# A nanobody against SpoIIID, mutation by mutation

Our target was SpoIIID, a transcriptional regulator of sporulation from Clostridia. The site was a largely helical surface with adjoining loops, where hydrophobic and charged side chains sat close together.

Target sequence: MVLSDDDLILLAEYMIINRATVRQAAAKFGVSKSGVHSAVTLRLKQIDTGRAHEVSGVLQENREARARRGGLAVWQKKRSINDREVLMV

Starting nanobody: QVQLQESGGGLVQAGGSLRVSCAASGRTDSIFATAWFRQAPGKEREFLAAMLFVGRTEYGDSVRGRFTISRDYAKNSVDLQLDGLRPEDTAVYYCAAILGVRNRGRAESYDYWGQGTQVTVSS

Predicted structure:
């Protein structure tokens, strides 16, 4: 699906103001996640390089936050298993 | 599963003013934009104005400057102030909601519609 230039800028502003994930933006705008990602990473650079840069920062922040949550969850699962082994001694 | 209900229609003399209101219920957090259209007898529905969820407004060319769309937070409604009314503004006024970033000026884009409210302008 192809957004108008004005609506692509609106999408970008929404993501910047709300620190929105691609999933959140896709749901709000009624478009696919891949459509949001390609529009803001490729097409947006052609019409508004400043907002494209800001959105790339939001995407990076969200990737880093997701990685921290995933890593913490794995660490907590390993710790829980180890605690059970110690108690069985 | 959005429901829309218009109110505020009626009979008014030329040069007068009227405010029509659109109350939304149901999954209102899913609304991308709320818009007003009108339909006169024998004509297609005409886009008047839209209120986007971020507060941005969009107007049709024929009514720019005479009609004003606004959000009434106390009533949780999207209102259209109709000023400088003329007999040719006589129509059924419809509220509509769109759930995504489609063309707001086209009636075919809208997912939900109210029942309409009659506005009649006498000469």
């Amino acid at each position: 699906m192809v957004l108008s230039d004005d609506d692509l800028i609106l999408l970008a502003e929404y993501m910047i103001i709300n620190r929105a994930t691609v999933r959140q933006a896709a749901a709000k705008f009624g478009v696919s996640k891949s459509g949001v990602h390609s529009a803001v990473t490729l097409r947006l650079k052609q019409i508004d390089t400043g907002r494209a840069h800001e959105v790339s920062g939001v995407l990076q922040e969200n990737r880093e936050a997701r990685a921290r949550r995933g890593g913490l969850a794995v660490w907590q699962k390993k710790r829980s298993i180890n605690d059970r082994e110690v108690l069985m001694v | 599963q959005v429901q829309l209900q218009e109110s505020g229609g009626g009979l008014v003399q030329a040069g007068g003013s009227l405010r029509v209101s659109c109350a939304a219920s149901g999954r209102t957090d899913s609304i991308f934009a709320t818009a007003w259209f009108r339909q006169a007898p024998g004509k297609e529905r005409e886009f008047l104005a839209a209120m986007l969820f971020v507060g941005r407004t969009e107007y049709g060319d024929s009514v720019r400057g005479r009609f004003t769309i606004s959000r009434d937070y106390a009533k949780n409604s999207v209102d259209l102030q109709l000023d400088g009314l003329r007999p040719e503004d006589t129509a059924v006024y419809y509220c509509a909601a769109i759930l995504g970033v489609r063309n707001r000026g086209r009636a075919e884009s809208y997912d939900y519609w109210g029942q309409g409210t009659q506005v009649t302008v006498s000469s």

All structures here were computer models, and all effects on binding were predicted from them, not measured. Residues are numbered sequentially along each chain, without an antibody numbering scheme. Every mutation was in the nanobody, and each variant was compared with its parent, the best design up to that point.

## 1. S30->R

We begin in CDR1, where S30 had no steady contact with the target. Arginine gave a predicted gain, and this variant became the parent. R30 made no steady contact either, so the contacts did not explain the improvement.

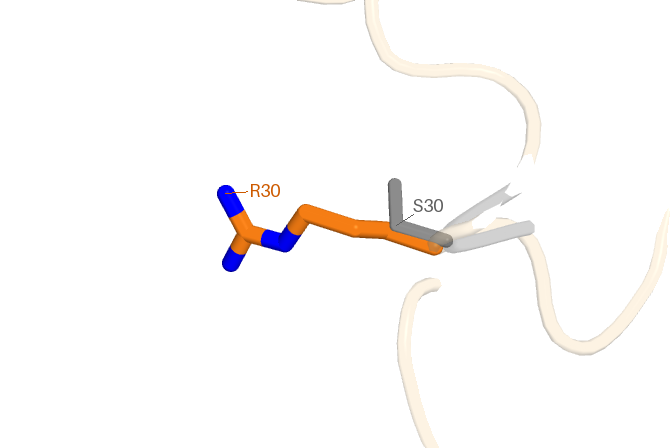
S30->R, with the old side chain in gray and the new in orange; target residues, blue in these close-ups, were too distant to draw. In every panel, a dashed line is a polar contact in that particular model; the discussion ignores those that don't recur across predictions.

## 2. F53->Y

In CDR2, F53 lay against the target's Y14, K28 and F29. With tyrosine there, the nanobody was predicted to bind far worse, and no reliable pose emerged. Tyrosine adds only a hydroxyl, so this patch probably had little tolerance for extra length or polarity.

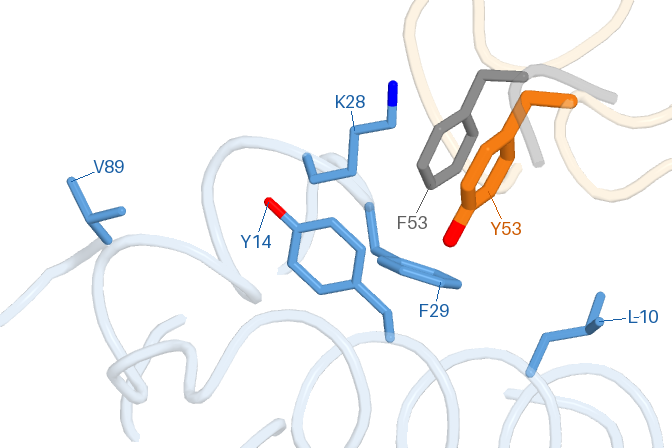
F53->Y near target residues L10, Y14, K28, F29 and V89.

## 3. V101->R

V101, in CDR3, rested on the target's L3, D7 and F29, and shared a backbone-to-backbone hydrogen bond with F29. The result was a large predicted loss, with no dependable placement of the nanobody. Although the acidic D7 was nearby, arginine was probably too bulky for a position held so close to the target's main chain.

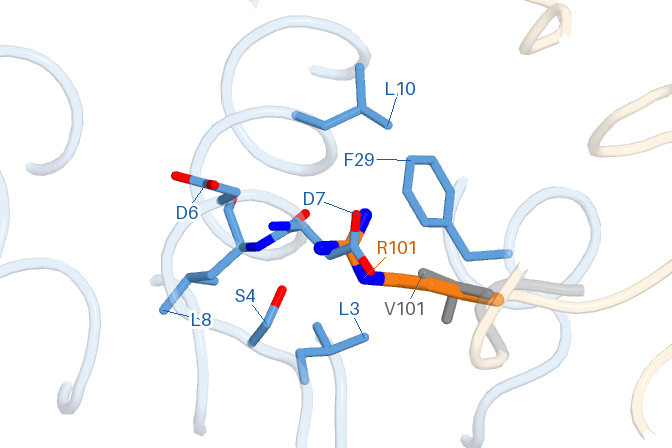
V101->R, laid onto the parent's pose, with target residues including L3, D7 and F29.

## 4. D29->T

The nanobody's D29, in CDR1, hydrogen-bonded through its backbone to the target's K28. The threonine variant was predicted to bind worse. That bond survived, so the visible contact was not the explanation. Perhaps the negative charge had been useful near the lysine, or had helped shape the loop.

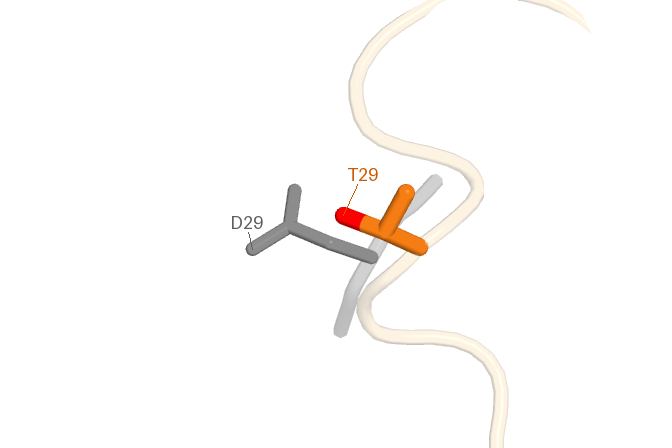
D29->T, with no target residue near enough to be drawn.

## 5. R56->M

In the parent, R56 of CDR2 formed a salt bridge with the target's E13. Methionine brought a predicted loss. M56 only grazed the target's L10: it kept a long, flexible side chain but had no charge, and that faint touch apparently could not replace an ion pair.

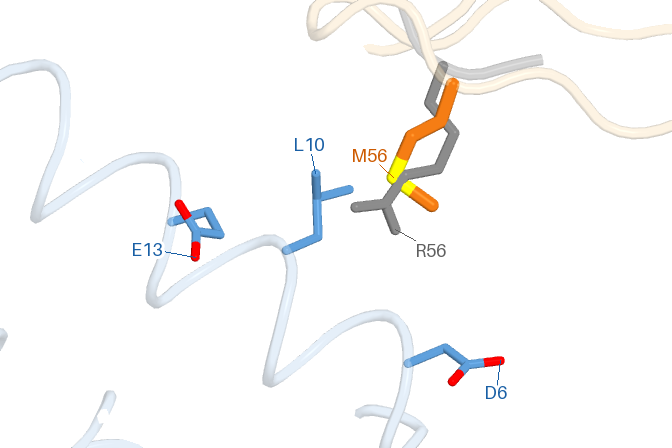
R56->M beside target residues D6, L10 and E13.

## 6. F53->R

Here arginine replaced the CDR2 ring that sat against the target's Y14, K28 and F29. Predicted binding was far worse, and the complex could not be modelled with confidence. A positive charge likely suited neither the aromatic neighbors nor the lysine. Taken with the tyrosine result, this suggested a need for a nonpolar ring.

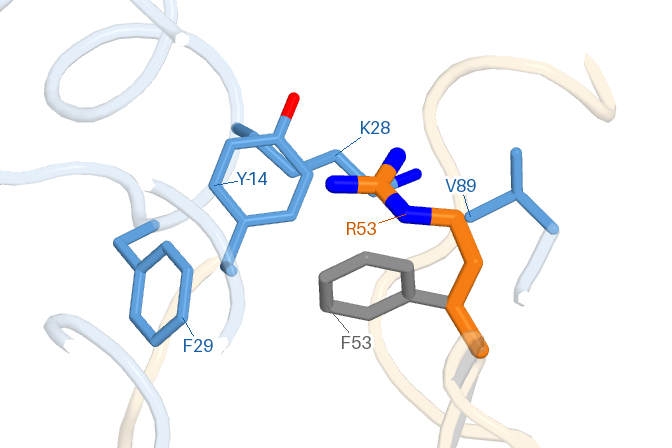
F53->R, laid onto the parent's pose, with target residues Y14, K28, F29 and V89.

## 7. I31->A

Like D29, the nanobody's I31 used its backbone to hydrogen-bond to the target's K28. Trimming it to alanine caused a large predicted loss and left no credible pose. Alanine has the same backbone groups, so the contact alone could not account for this. The isoleucine side chain may have braced CDR1 in the shape that presented them.

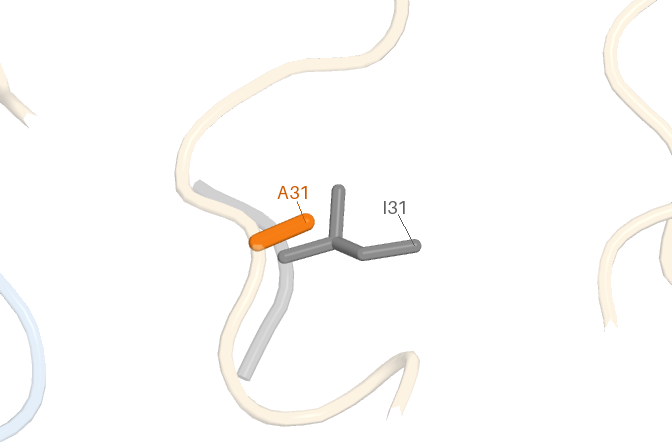
I31->A, laid onto the parent's pose, with no target residue close enough to show.

## 8. R56->N

We return to R56 and its salt bridge with the target's E13. With asparagine, the design was predicted to bind worse. The pose shifted, and N56 just brushed the target's L10. A polar replacement had now fallen short as a nonpolar one had, which pointed to arginine's charge, probably together with its reach.

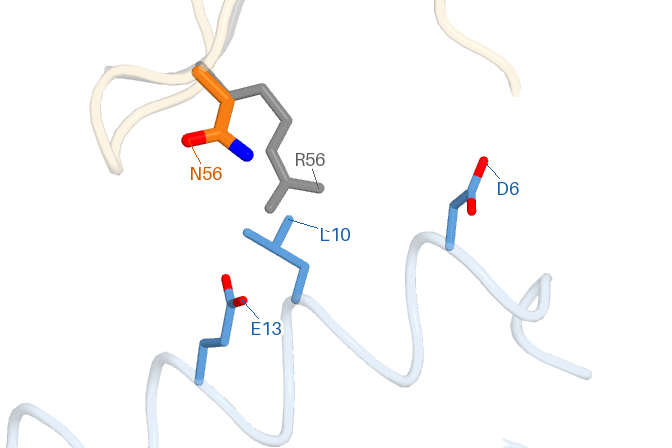
R56->N beside target residues D6, L10 and E13.

## 9. L99->V

L99, in CDR3, made only glancing contact with the target's G30. Shortening it to valine led to a predicted loss. V99 lightly touched the target's K28 and G30, while over in CDR2, R56 lost its salt bridge with the target's E13. An unfavorable approach of the nanobody's E58 to the target's D7 also disappeared, apparently without compensating. Leucine may have helped set how the whole nanobody sat.

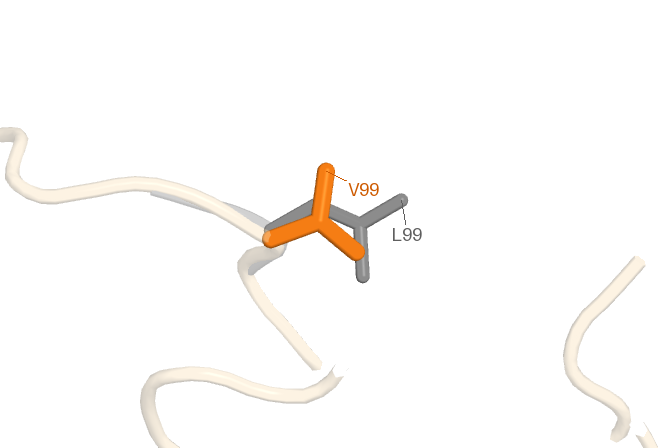
L99->V, with no target residue within drawing range.

## 10. F32->W

F32, in CDR1, leaned on the target's F29, one aromatic residue against another. The tryptophan variant was predicted to bind far worse and yielded no trustworthy pose. Its double ring probably could not fit around F29, a space shared with the nanobody's F53 and V101.

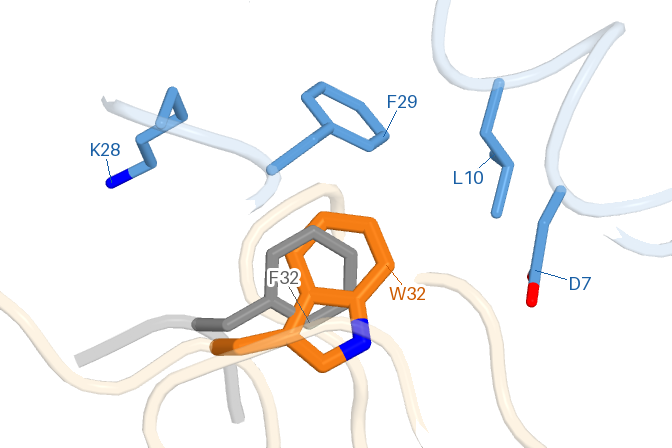
F32->W with target residues D7, L10, K28 and F29.

## 11. V54->S

V54, in CDR2, packed against the target's L10. Serine produced a predicted gain and was carried forward. S54 itself hardly touched L10, but its neighbor F53 now packed there. R56 gave up the target's E13 and instead lay against the target's D6, hydrogen-bonding to its backbone. The benefit seemed to come from letting the neighbors settle differently.

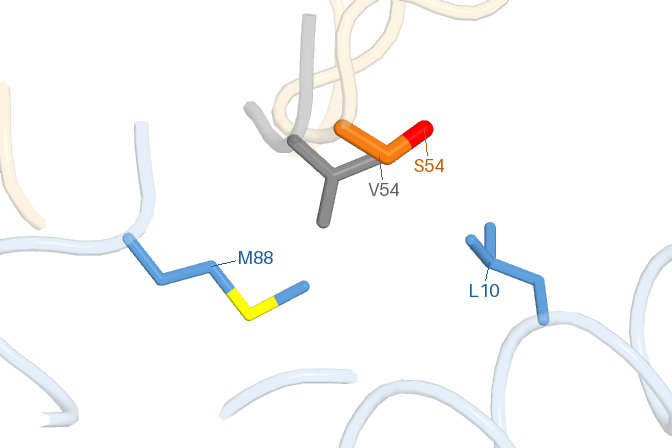
V54->S near target residues L10 and M88.

## 12. R104->I

In CDR3, R104 formed a salt bridge with the target's D7. Isoleucine came with a large predicted loss, and the modelling found no convincing pose. A short hydrophobic side chain cannot pair with a carboxylate, which suggested that this bridge was one of the anchors.

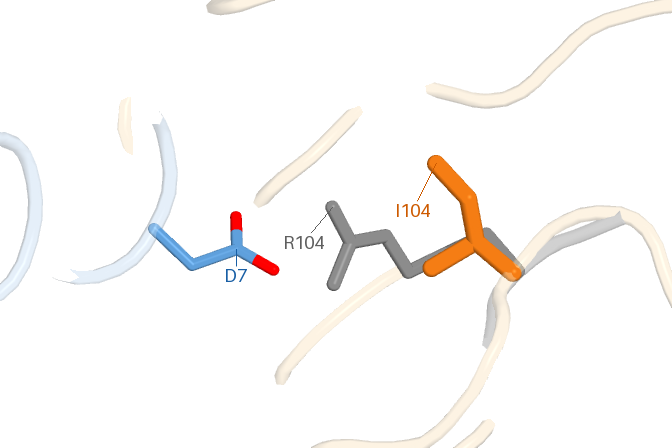
R104->I, laid onto the parent's pose, with target residue D7.

## 13. S54->F

The parent's S54 was only just in touch with the target's L10. Phenylalanine left predicted binding about the same, so serine stayed. F54 packed on the target's E13, Y14 and I17. Meanwhile R56 traded its packing on the target's D6, and a salt bridge with D7, for packing on L10 and a bridge with E13. The gains and losses plausibly cancelled, and small size was evidently not a requirement here.

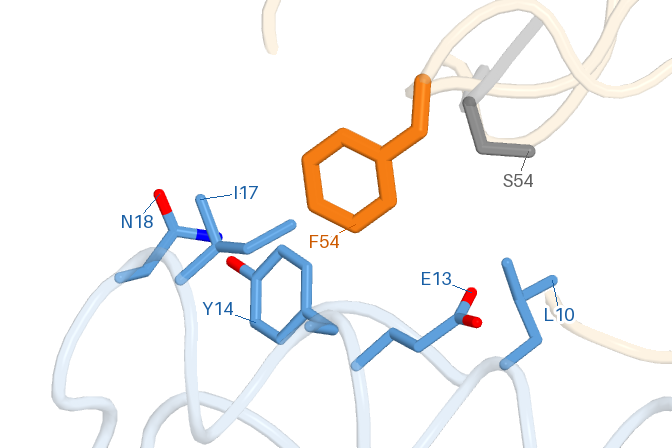
S54->F with target residues L10, E13, Y14, I17 and N18.

## 14. F32->Y/G100->R

In the parent, F32 rested on the target's F29, while G100 in CDR3 skimmed the target's F29 and G30. Together, the mutations were predicted to bind far worse, with no well-defined pose. Both added bulk and polarity beside F29, so crowding was a reasonable guess. Neither was tried alone, and we could not assign the blame.

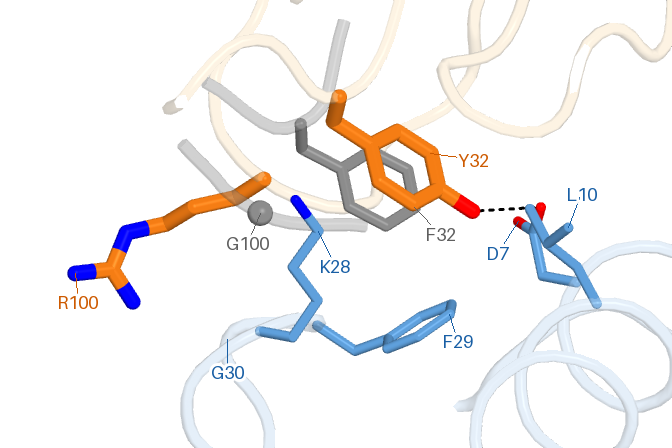
F32->Y/G100->R with target residues D7, L10, K28, F29 and G30.

## 15. L52->I/V101->A

L52, in CDR2, lightly touched the target's L10. V101 by now packed on the target's M1, L3, D7 and F29, and still had its backbone bond to F29. The pair gave a predicted gain and became the new parent. I52 kept the light touch, and A101 retained only the packing and backbone bond with F29. Valine's wider contacts were thus dispensable in this combination, although neither mutation could be credited separately.

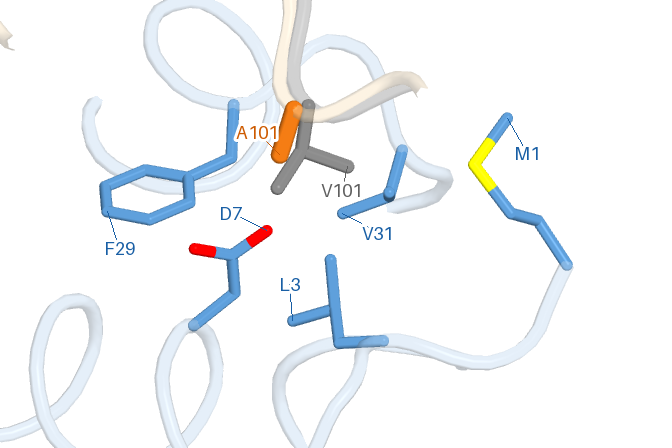
V101->A with target residues M1, L3, D7, F29 and V31.

## 16. D29->E

Back in CDR1, D29 still made its backbone hydrogen bond to the target's K28. Glutamate made essentially no difference to predicted binding, and the parent was retained. E29 preserved both the bond and the negative charge. Set beside the threonine result, this hinted that charge mattered more than exact length.

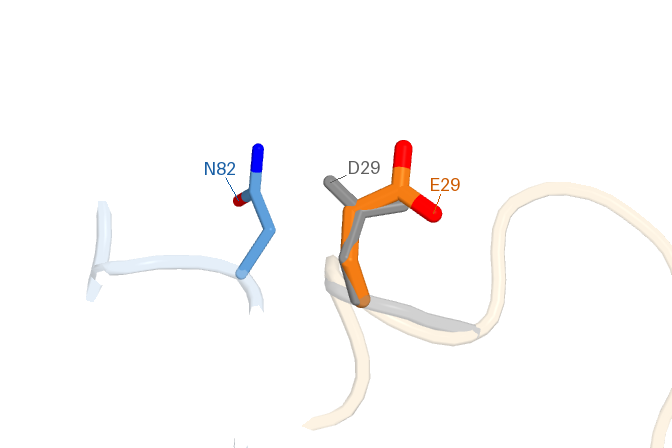
D29->E, with the parent laid onto the variant's pose and target residue N82 drawn.

## 17. S54->T/A101->S

S54 made marginal contact with the target's L10, and A101 held the target's F29 through packing and a backbone bond. This variant was predicted to bind worse. T54 still grazed L10, and S101 kept alanine's contacts while adding a hydrogen bond to the target's D7. However, F53 came off L10, and R56 moved onto it, losing its links to the target's D6 and D7. Those losses probably outweighed the new bond, though either mutation could have caused them.

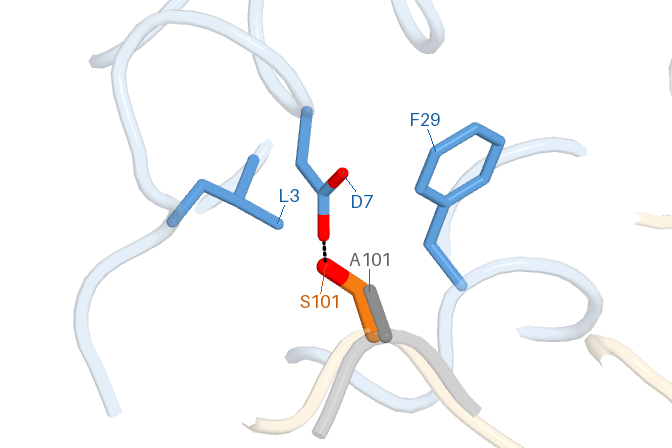
A101->S with target residues L3, D7 and F29.

## 18. D29->L/R56->K

D29 had its backbone bond to the target's K28, while R56 hydrogen-bonded to the backbone of the target's D6 and formed a salt bridge with D7. The outcome was a large predicted loss, with no reliable pose. Leucine removed a negative charge, and lysine, though positive, lacks arginine's broad hydrogen-bonding group. Either change, or both, may have been responsible.

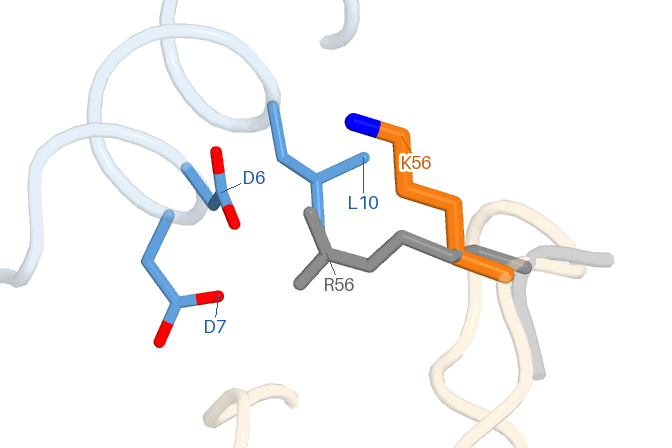
R56->K, laid onto the parent's pose, with target residues D6, D7 and L10.

## What this target wanted

The best design was variant 15, carrying S30->R/L52->I/V54->S/V101->A. It was predicted to bind far better than the starting nanobody, although its modelled interface was only moderately confident.

Final sequence: QVQLQESGGGLVQAGGSLRVSCAASGRTDRIFATAWFRQAPGKEREFLAAMIFSGRTEYGDSVRGRFTISRDYAKNSVDLQLDGLRPEDTAVYYCAAILGARNRGRAESYDYWGQGTQVTVSS

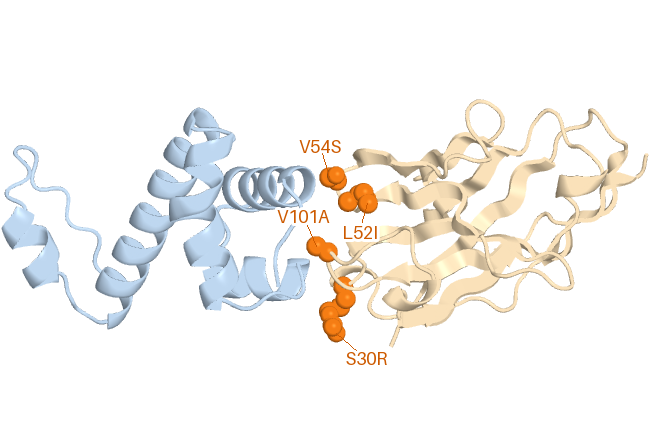
The final complex, with the target in pale blue, the nanobody in pale orange and the mutated side chains as orange spheres.

The predictions favored a close-fitting core around the target's F29. That meant phenylalanine at nanobody position 32, phenylalanine at 53, which also covered the target's L10, Y14 and K28, and a compact residue at 101 with its backbone bonded to F29. Alanine served there, alongside I52. Every variant that enlarged these three core residues or G100 was predicted to bind far worse.

Beside that core, the predictions favored arginines at 56 and 104, facing the target's acidic D6 and D7. The nanobody's E58 remained near D7, a like-charge pairing that no mutation addressed directly. In CDR1, they favored an acidic residue at 29 and isoleucine at 31, both bonded through the backbone to the target's K28, and arginine at 30 for reasons unclear. Position 54 did comparably with serine or phenylalanine.

The changes to avoid, by these predictions, were crowding the core, replacing either interface arginine, and trimming I31 or L99, whose side chains seemed to matter more than their contacts suggested.